# A minibinder against a Breznakia antiterminator

The target was the beta-glucoside operon transcriptional antiterminator from unclassified Breznakia, possibly a single domain of it: MKETHNIIYTHPSIMNYAPYIKKHVSYIKSKLPEKIDNSIYITLYKYFLNVDYKHVQLSLSNITKYNVLTFFQEEYSMSKVIIEDMNANFNLSLNDNAMADIAIIIAAARHHVSPLHILKIMEQINEMIKLIKYHFMFKLDHKSISGRRLIEHLKYLSIRILKKQKDVSNIDEWFPEARKKYQLPYKCAENIAQFLKQKYEFDLTGTEIIFLTIHIQSLIYETE

The starting design was a 63-residue minibinder: MTLAELKREFLELKQEVIEDIVADDPNMSVDNPDDLQEVRDEYGDQFDDLYQDMVDIWRRLNS

Folding the sequences together gives this model.
Amino acid sequence: MKETHNIIYTHPSIMNYAPYIKKHVSYIKSKLPEKIDNSIYITLYKYFLNVDYKHVQLSLSNITKYNVLTFFQEEYSMSKVIIEDMNANFNLSLNDNAMADIAIIIAAARHHVSPLHILKIMEQINEMIKLIKYHFMFKLDHKSISGRRLIEHLKYLSIRILKKQKDVSNIDEWFPEARKKYQLPYKCAENIAQFLKQKYEFDLTGTEIIFLTIHIQSLIYETE
Amino acid sequence: MTLAELKREFLELKQEVIEDIVADDPNMSVDNPDDLQEVRDEYGDQFDDLYQDMVDIWRRLNS
């Protein structure tokens, strides 16, 4: 195929992104049951404008990319589709750094927080995972059913800590039985609760400690 | 492209995004000026930030 050589500088126009970003937001909304924050339209425009013309991406360490792949798998899968589409249509060479960036943007819109809050949430999840690993000296398999269930519960807790939301549930009839039956996971959950109180001034309820205990118990004894 | 033309392009994009947001909300209508204005007010600062990014890029390309 012959290329036409009279390439005149095309001034970049933000309107060239419009049909694609509209399509990408529709795609994201079709995959997620939650109502997402509509700021995502503006955030995506800002992202692609800055990446295309400034050659600047969000600065992410390899640790952050691993955390996005581990904790925000659904968002990462959507981001890959979006980045591949933009690479093809705008002759860009965006890589897995951009996929992580878009996944963070999607997660932020999904949970109605900022992208910086998503970074903090991942830090909090890792802190809780470290406490669990310390107690049981095991390697978390984030691909197992129990590993994914624990991660989702830790995400739920981290988002509540960030938003300072209280759990109003009461499961008094389960509390004494779970404590006696799952002593080691319960002790671990208590240590996590103490850590969260000391570092984040956040009080887990007895109900939350019980649910954390059950998730830890399932992780330790579940085989996939 | 002049700065006036850039601003005109931005205002066109801003209106399109506002209409998309309103159209996606079952409790709003693009035919209701109050609904459009509510979205315009809610995201005003973020639109201003986007416009500033466009101006910064325009300056680099026209320096």

The site was mostly helical. Target I14, M15, Y41, I42, Y45 and L49 formed a nonpolar surface, bordered by lysines K22, K29, K35 and K46. The binder laid two helices across it, with hydrophobic side chains in the middle and acidic ones facing the lysines. All structures and binding effects here were computed, and none was checked by experiment.

Each mutant was built on the template, meaning the best design so far, and every swap refers to a binder residue.

## Helix 2 and the surface around target I42

The first mutant combined Y43->V and L50->K. Binder Y43 had rested against target N38, S39 and I42, and L50 against target I42, Y45 and K46. The modelled interaction became much weaker, and the binder could no longer be placed reliably. Burying a lysine beside target K46 was probably costly, though the loss of the aromatic ring may also have mattered.

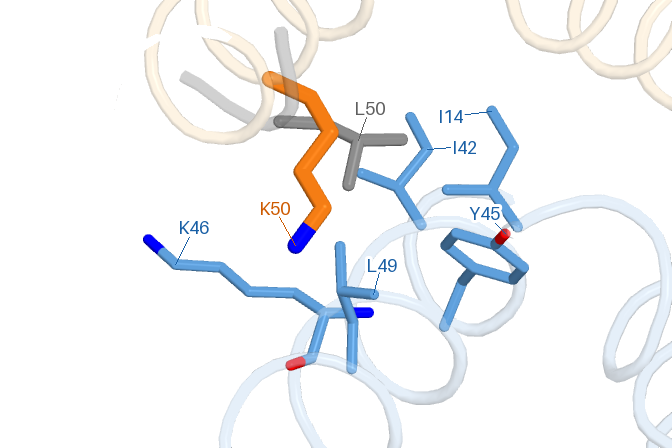
L50->K is shown with the old side chain in gray, the new one in orange, and target I14, I42, Y45, K46 and L49 in blue. Here and below, any dashes link polar atoms that lie close in one sampled model; the text follows the consensus of the predictions, so the two can differ.

E38->M changed a helix 2 glutamate that had no lasting contact with the target. The predicted interaction grew stronger, and this mutant became the template. The methionine made no lasting contact either, so the contacts did not explain the gain.

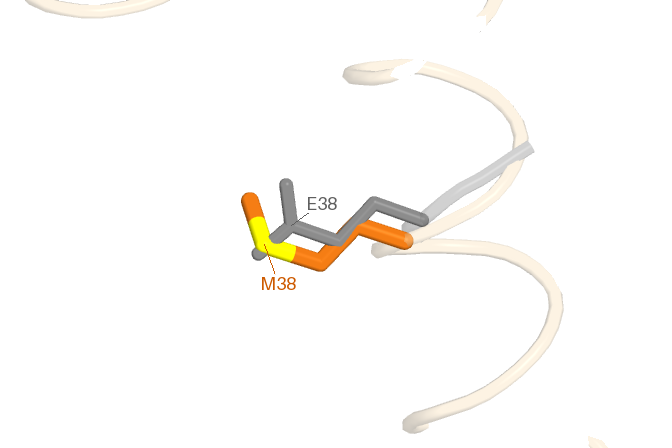
E38->M is shown with no target residue near enough to draw.

Q46->L and L50->I altered two binder residues that shared target I42, with L50 also reaching target Y45 and K46. This pair weakened the modelled interaction sharply. Both new residues kept target I42, and binder D24 gained a hydrogen bond to target Y41, but I50 no longer reached target Y45. A beta-branched side chain may have fitted poorly there, although the two swaps were not tested separately.

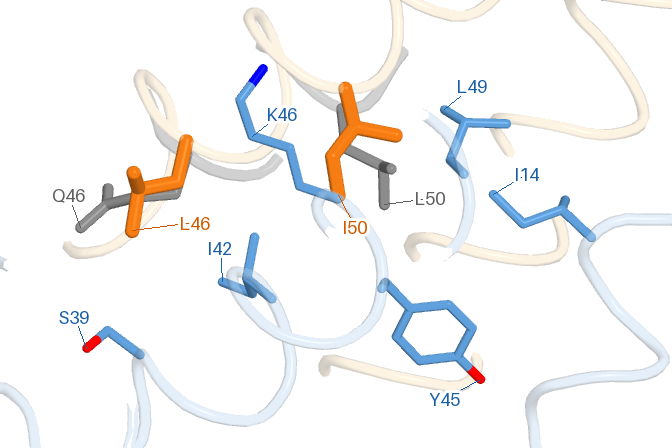
L50->I and Q46->L are shown with target S39, I42, Y45 and K46.

Y43->R put a long cation in place of the ring lying on target N38, S39 and I42. Predicted binding weakened. The arginine formed a salt bridge with target D37 and a hydrogen bond to N38, but binder L50 lost target I42, and binder E9 lost its packing against target I14 and M15. The new polar bonds apparently did not repay the packing lost elsewhere.

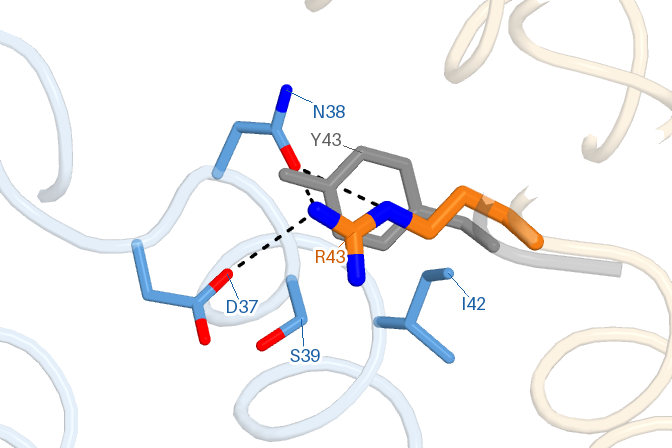
Y43->R is shown beside target D37, N38, S39 and I42.

I21->V shortened a helix 1 residue touching target N38 and Y41, while F47->M replaced a ring on target I42. The modelled interaction was about as strong as before, and the template stayed. Binder V21 kept only target N38, and M47 still met target I42. The binder also shifted, gaining contacts such as a salt bridge from its E16 to target K22 while losing others with target I14, so the changes may have cancelled.

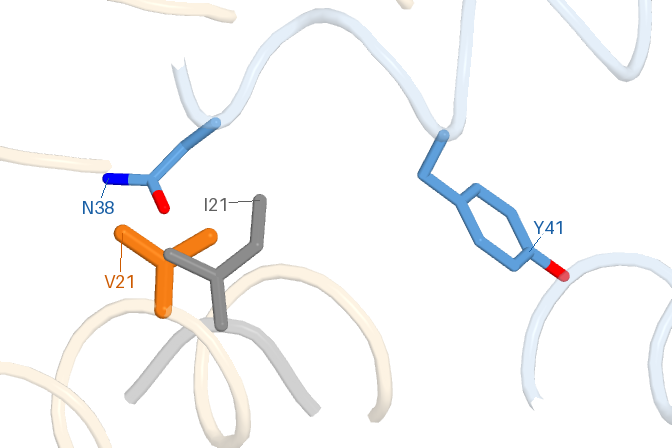
I21->V is shown with target N38 and Y41.

F47->L changed that same ring over target I42, this time alone. Predicted strength hardly moved, and the swap was not kept. Leucine preserved the contact, as methionine had, suggesting that nonpolar bulk was enough here.

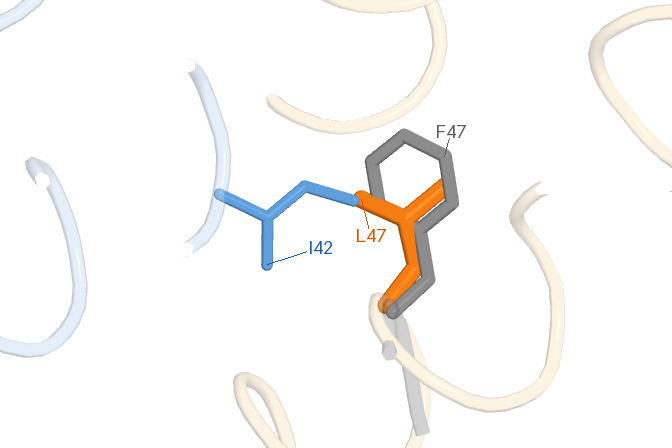
F47->L is shown against target I42.

## The surface from target I14 to K22

M54->E placed an acid where the helix 2 methionine had leaned on target I14. The result was a much weaker modelled interaction. The glutamate still touched target I14, while binder E9 lost its contact there. The likely cost was stripping water from a carboxylate against a nonpolar surface.

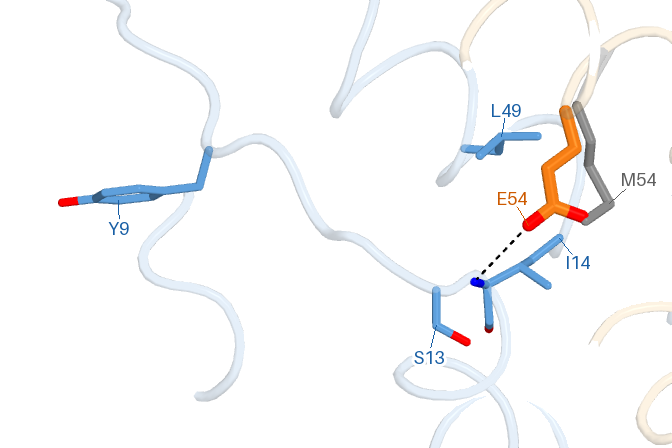
M54->E is shown among target Y9, S13, I14 and L49.

L13->W came together with D49->N. Binder L13, on helix 1, had contacted target I14, M15 and Y45, whereas D49, on helix 2, only grazed target K46. The modelled interaction strengthened, and both swaps joined M38 in the template.

In a shifted pose, the tryptophan lay against target A18, I21, K22 and Y45 and hydrogen-bonded to the A18 backbone. Binder N49 hydrogen-bonded to target K46, binder L6 met target M15, and binder E16 paired with target K22, although binder E9 and D20 gave up some packing. An indole offers a broad face and an NH donor, which plausibly suited this spot, but the credit could not be divided between the swaps.

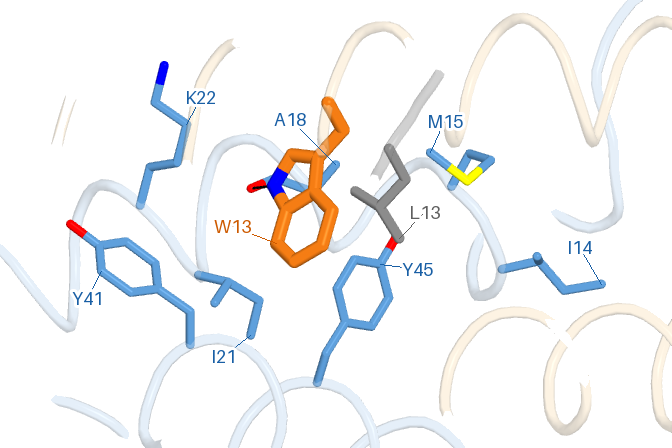
L13->W is shown with target I14, M15, A18, I21, K22 and Y45.

## The lysine border

D20->Y and D25->Q removed two binder acids that had formed salt bridges with target K22 and K35, respectively. The computed interaction got weaker. Binder Y20 lay against target K22 and Y41, and Q25 merely brushed target N38. Binder W13 and E16 also lost their hold on target K22. The added ring seemed a poor exchange for charge pairing, though either swap could have been responsible.

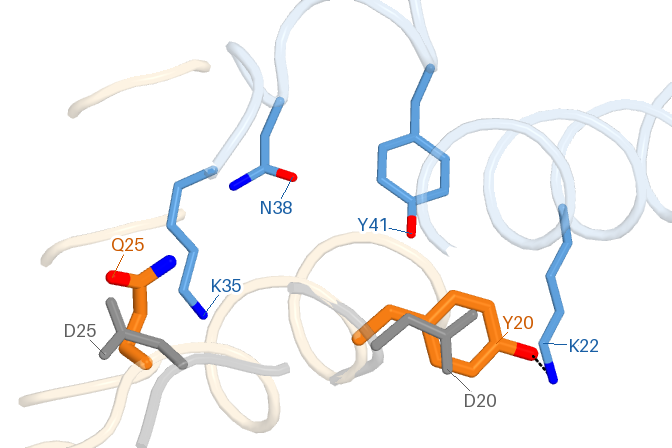
D20->Y and D25->Q are shown with target K22, K35, N38 and Y41.

## Around target I14, M15, N38 and Y53

Y43->F took the hydroxyl off the ring beside target N38 and S39, and M54->I replaced a methionine that now touched target I14, M15, Y45 and L49. The modelled interaction was essentially unchanged, so neither was adopted. Binder F43 kept both neighbours, suggesting the hydroxyl was dispensable. I54 retained target I14 and L49, and binder L61 picked up target I14.

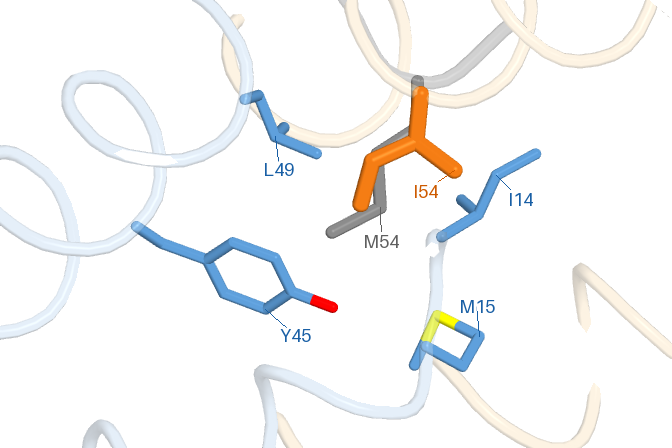
M54->I is shown with target I14, M15, Y45 and L49.

Near the binder's C terminus, L61->S exchanged a leucine resting on target Y53 for a small polar residue. Predicted binding held level, and the template kept its leucine. The serine had no persistent partner, so the original contact probably contributed little.

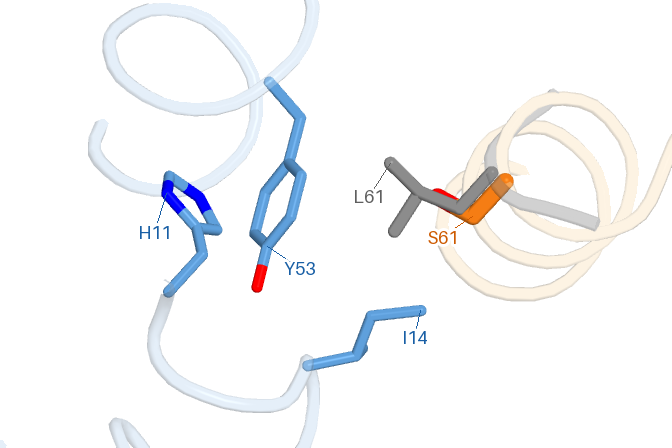
L61->S is shown near target H11, I14 and Y53.

E9->Q neutralized a helix 1 residue lying against target M15. This made no appreciable difference to the modelled interaction and was not carried forward. Glutamine made the same contact, which presumably depended more on shape than on charge.

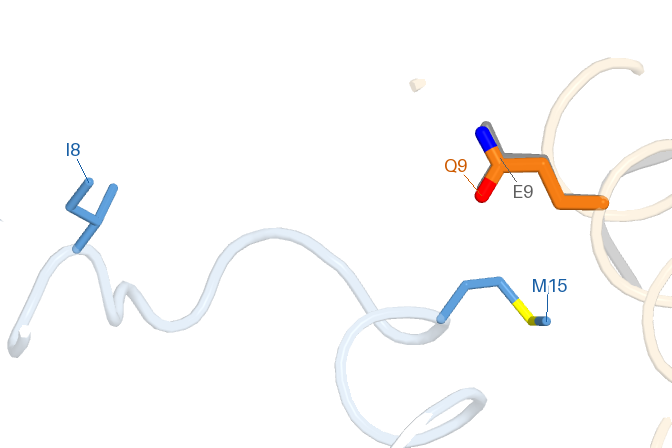
E9->Q is shown with target I8 and M15.

M54->I was then made alone, at the position facing target I14, M15, Y45 and L49. Computed strength stayed about the same, and methionine remained in the template. Isoleucine lost only target M15. Set beside the glutamate result, this suggested that hydrophobicity mattered more here than exact shape.

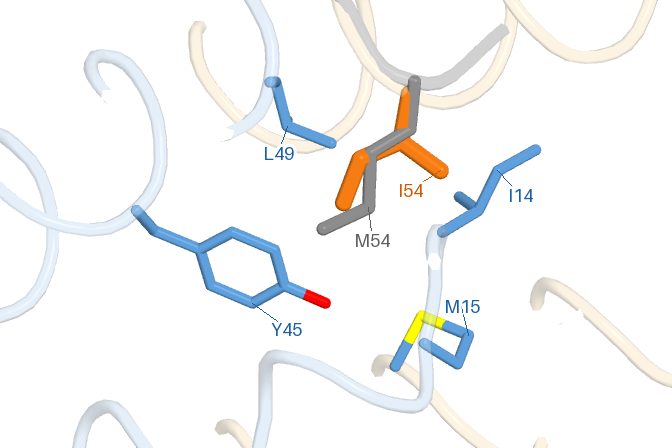
M54->I is shown amid target I14, M15, Y45 and L49.

Y43->L and L61->H changed the binder residues touching target N38 and S39 at one end of the site and target Y53 at the other. The modelled interaction was neither clearly stronger nor weaker, leaving the template as it was. Both replacements kept those contacts, though binder Q46 lost a hydrogen bond to target S39. Both positions appeared to accept some variety.

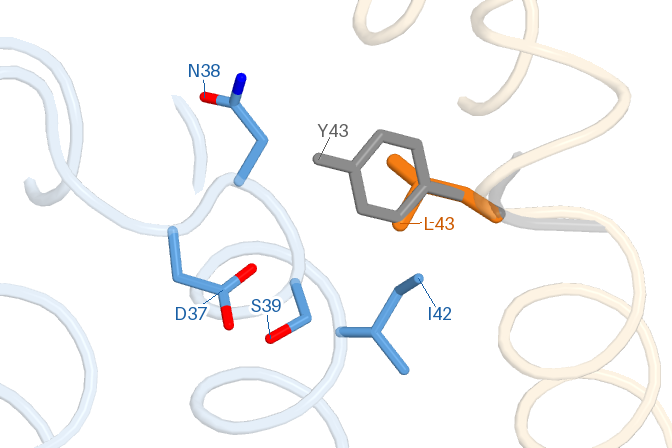
Y43->L is shown beside target D37, N38, S39 and I42.

L6->Q and F10->V lay early in helix 1, where L6 had pressed against target M15 and F10 had just reached it. The predicted interaction weakened greatly. Binder Q6 only skimmed target I14, and V10 had no stable contact. Uncovering target M15 may have been the cause, or the phenylalanine may have braced the binder's own helices; this mutant could not distinguish the two.

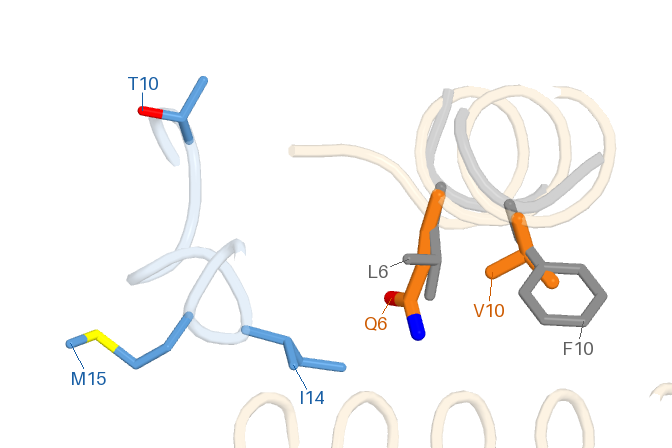
L6->Q and F10->V are shown with target T10, I14 and M15.

I57->G and L61->G removed two side chains late in helix 2. Binder I57 had touched target I14, L49 and Y53, and L61 had touched target Y53. The modelled interaction changed little, and the glycines were not retained. Binder G57 made only glancing contact with target H11 and I14, and G61 with target T10. Despite its packing, this end of the helix seemed to carry little of the load.

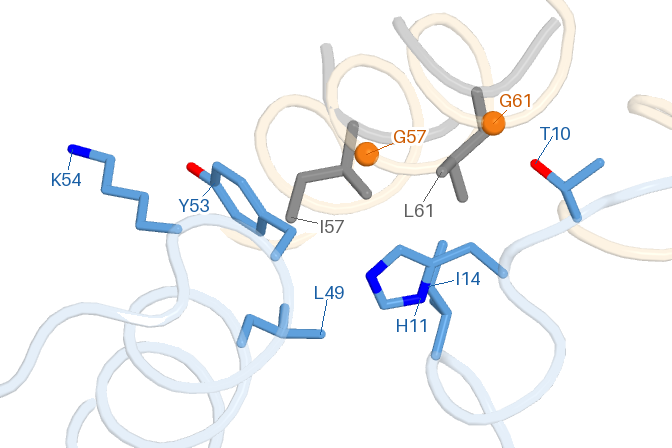
I57->G and L61->G are shown with target T10, H11, I14, L49 and Y53.

## The whole interface

The best design carried L13->W, E38->M and D49->N, and its modelled interaction was much stronger than that of the starting design.

Its sequence was: MTLAELKREFLEWKQEVIEDIVADDPNMSVDNPDDLQMVRDEYGDQFDNLYQDMVDIWRRLNS

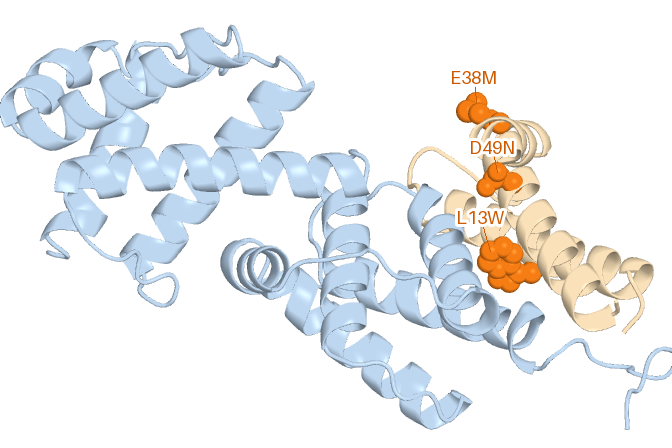
The final complex is shown with the target in pale blue, the binder in pale orange, and the side chains that differ from the start as orange spheres.

The predictions favored a hydrophobic centre on the binder: leucine at 50 against target I42 and Y45, methionine or isoleucine at 54 against target I14 and L49, and a nonpolar residue at 47. On helix 1 they favored keeping L6 and F10 near target M15, and placing tryptophan at 13 beside target A18, though W13 was only tested together with N49. Methionine at binder position 38 helped for reasons the contacts did not reveal.

Around that centre, the favored design met the target's lysines with acidic or polar groups: binder E16 and D20 at target K22, D24 at target K29, D25 at target K35, and N49 and D53 at target K46. Binder positions 9, 57 and 61 tolerated the swaps tried, and 43 accepted phenylalanine or leucine. The predictions argued against charge at 43 or 54 and, on the evidence of paired swaps, against replacing L50, changing L6 and F10, or giving up the acids at 20 and 25.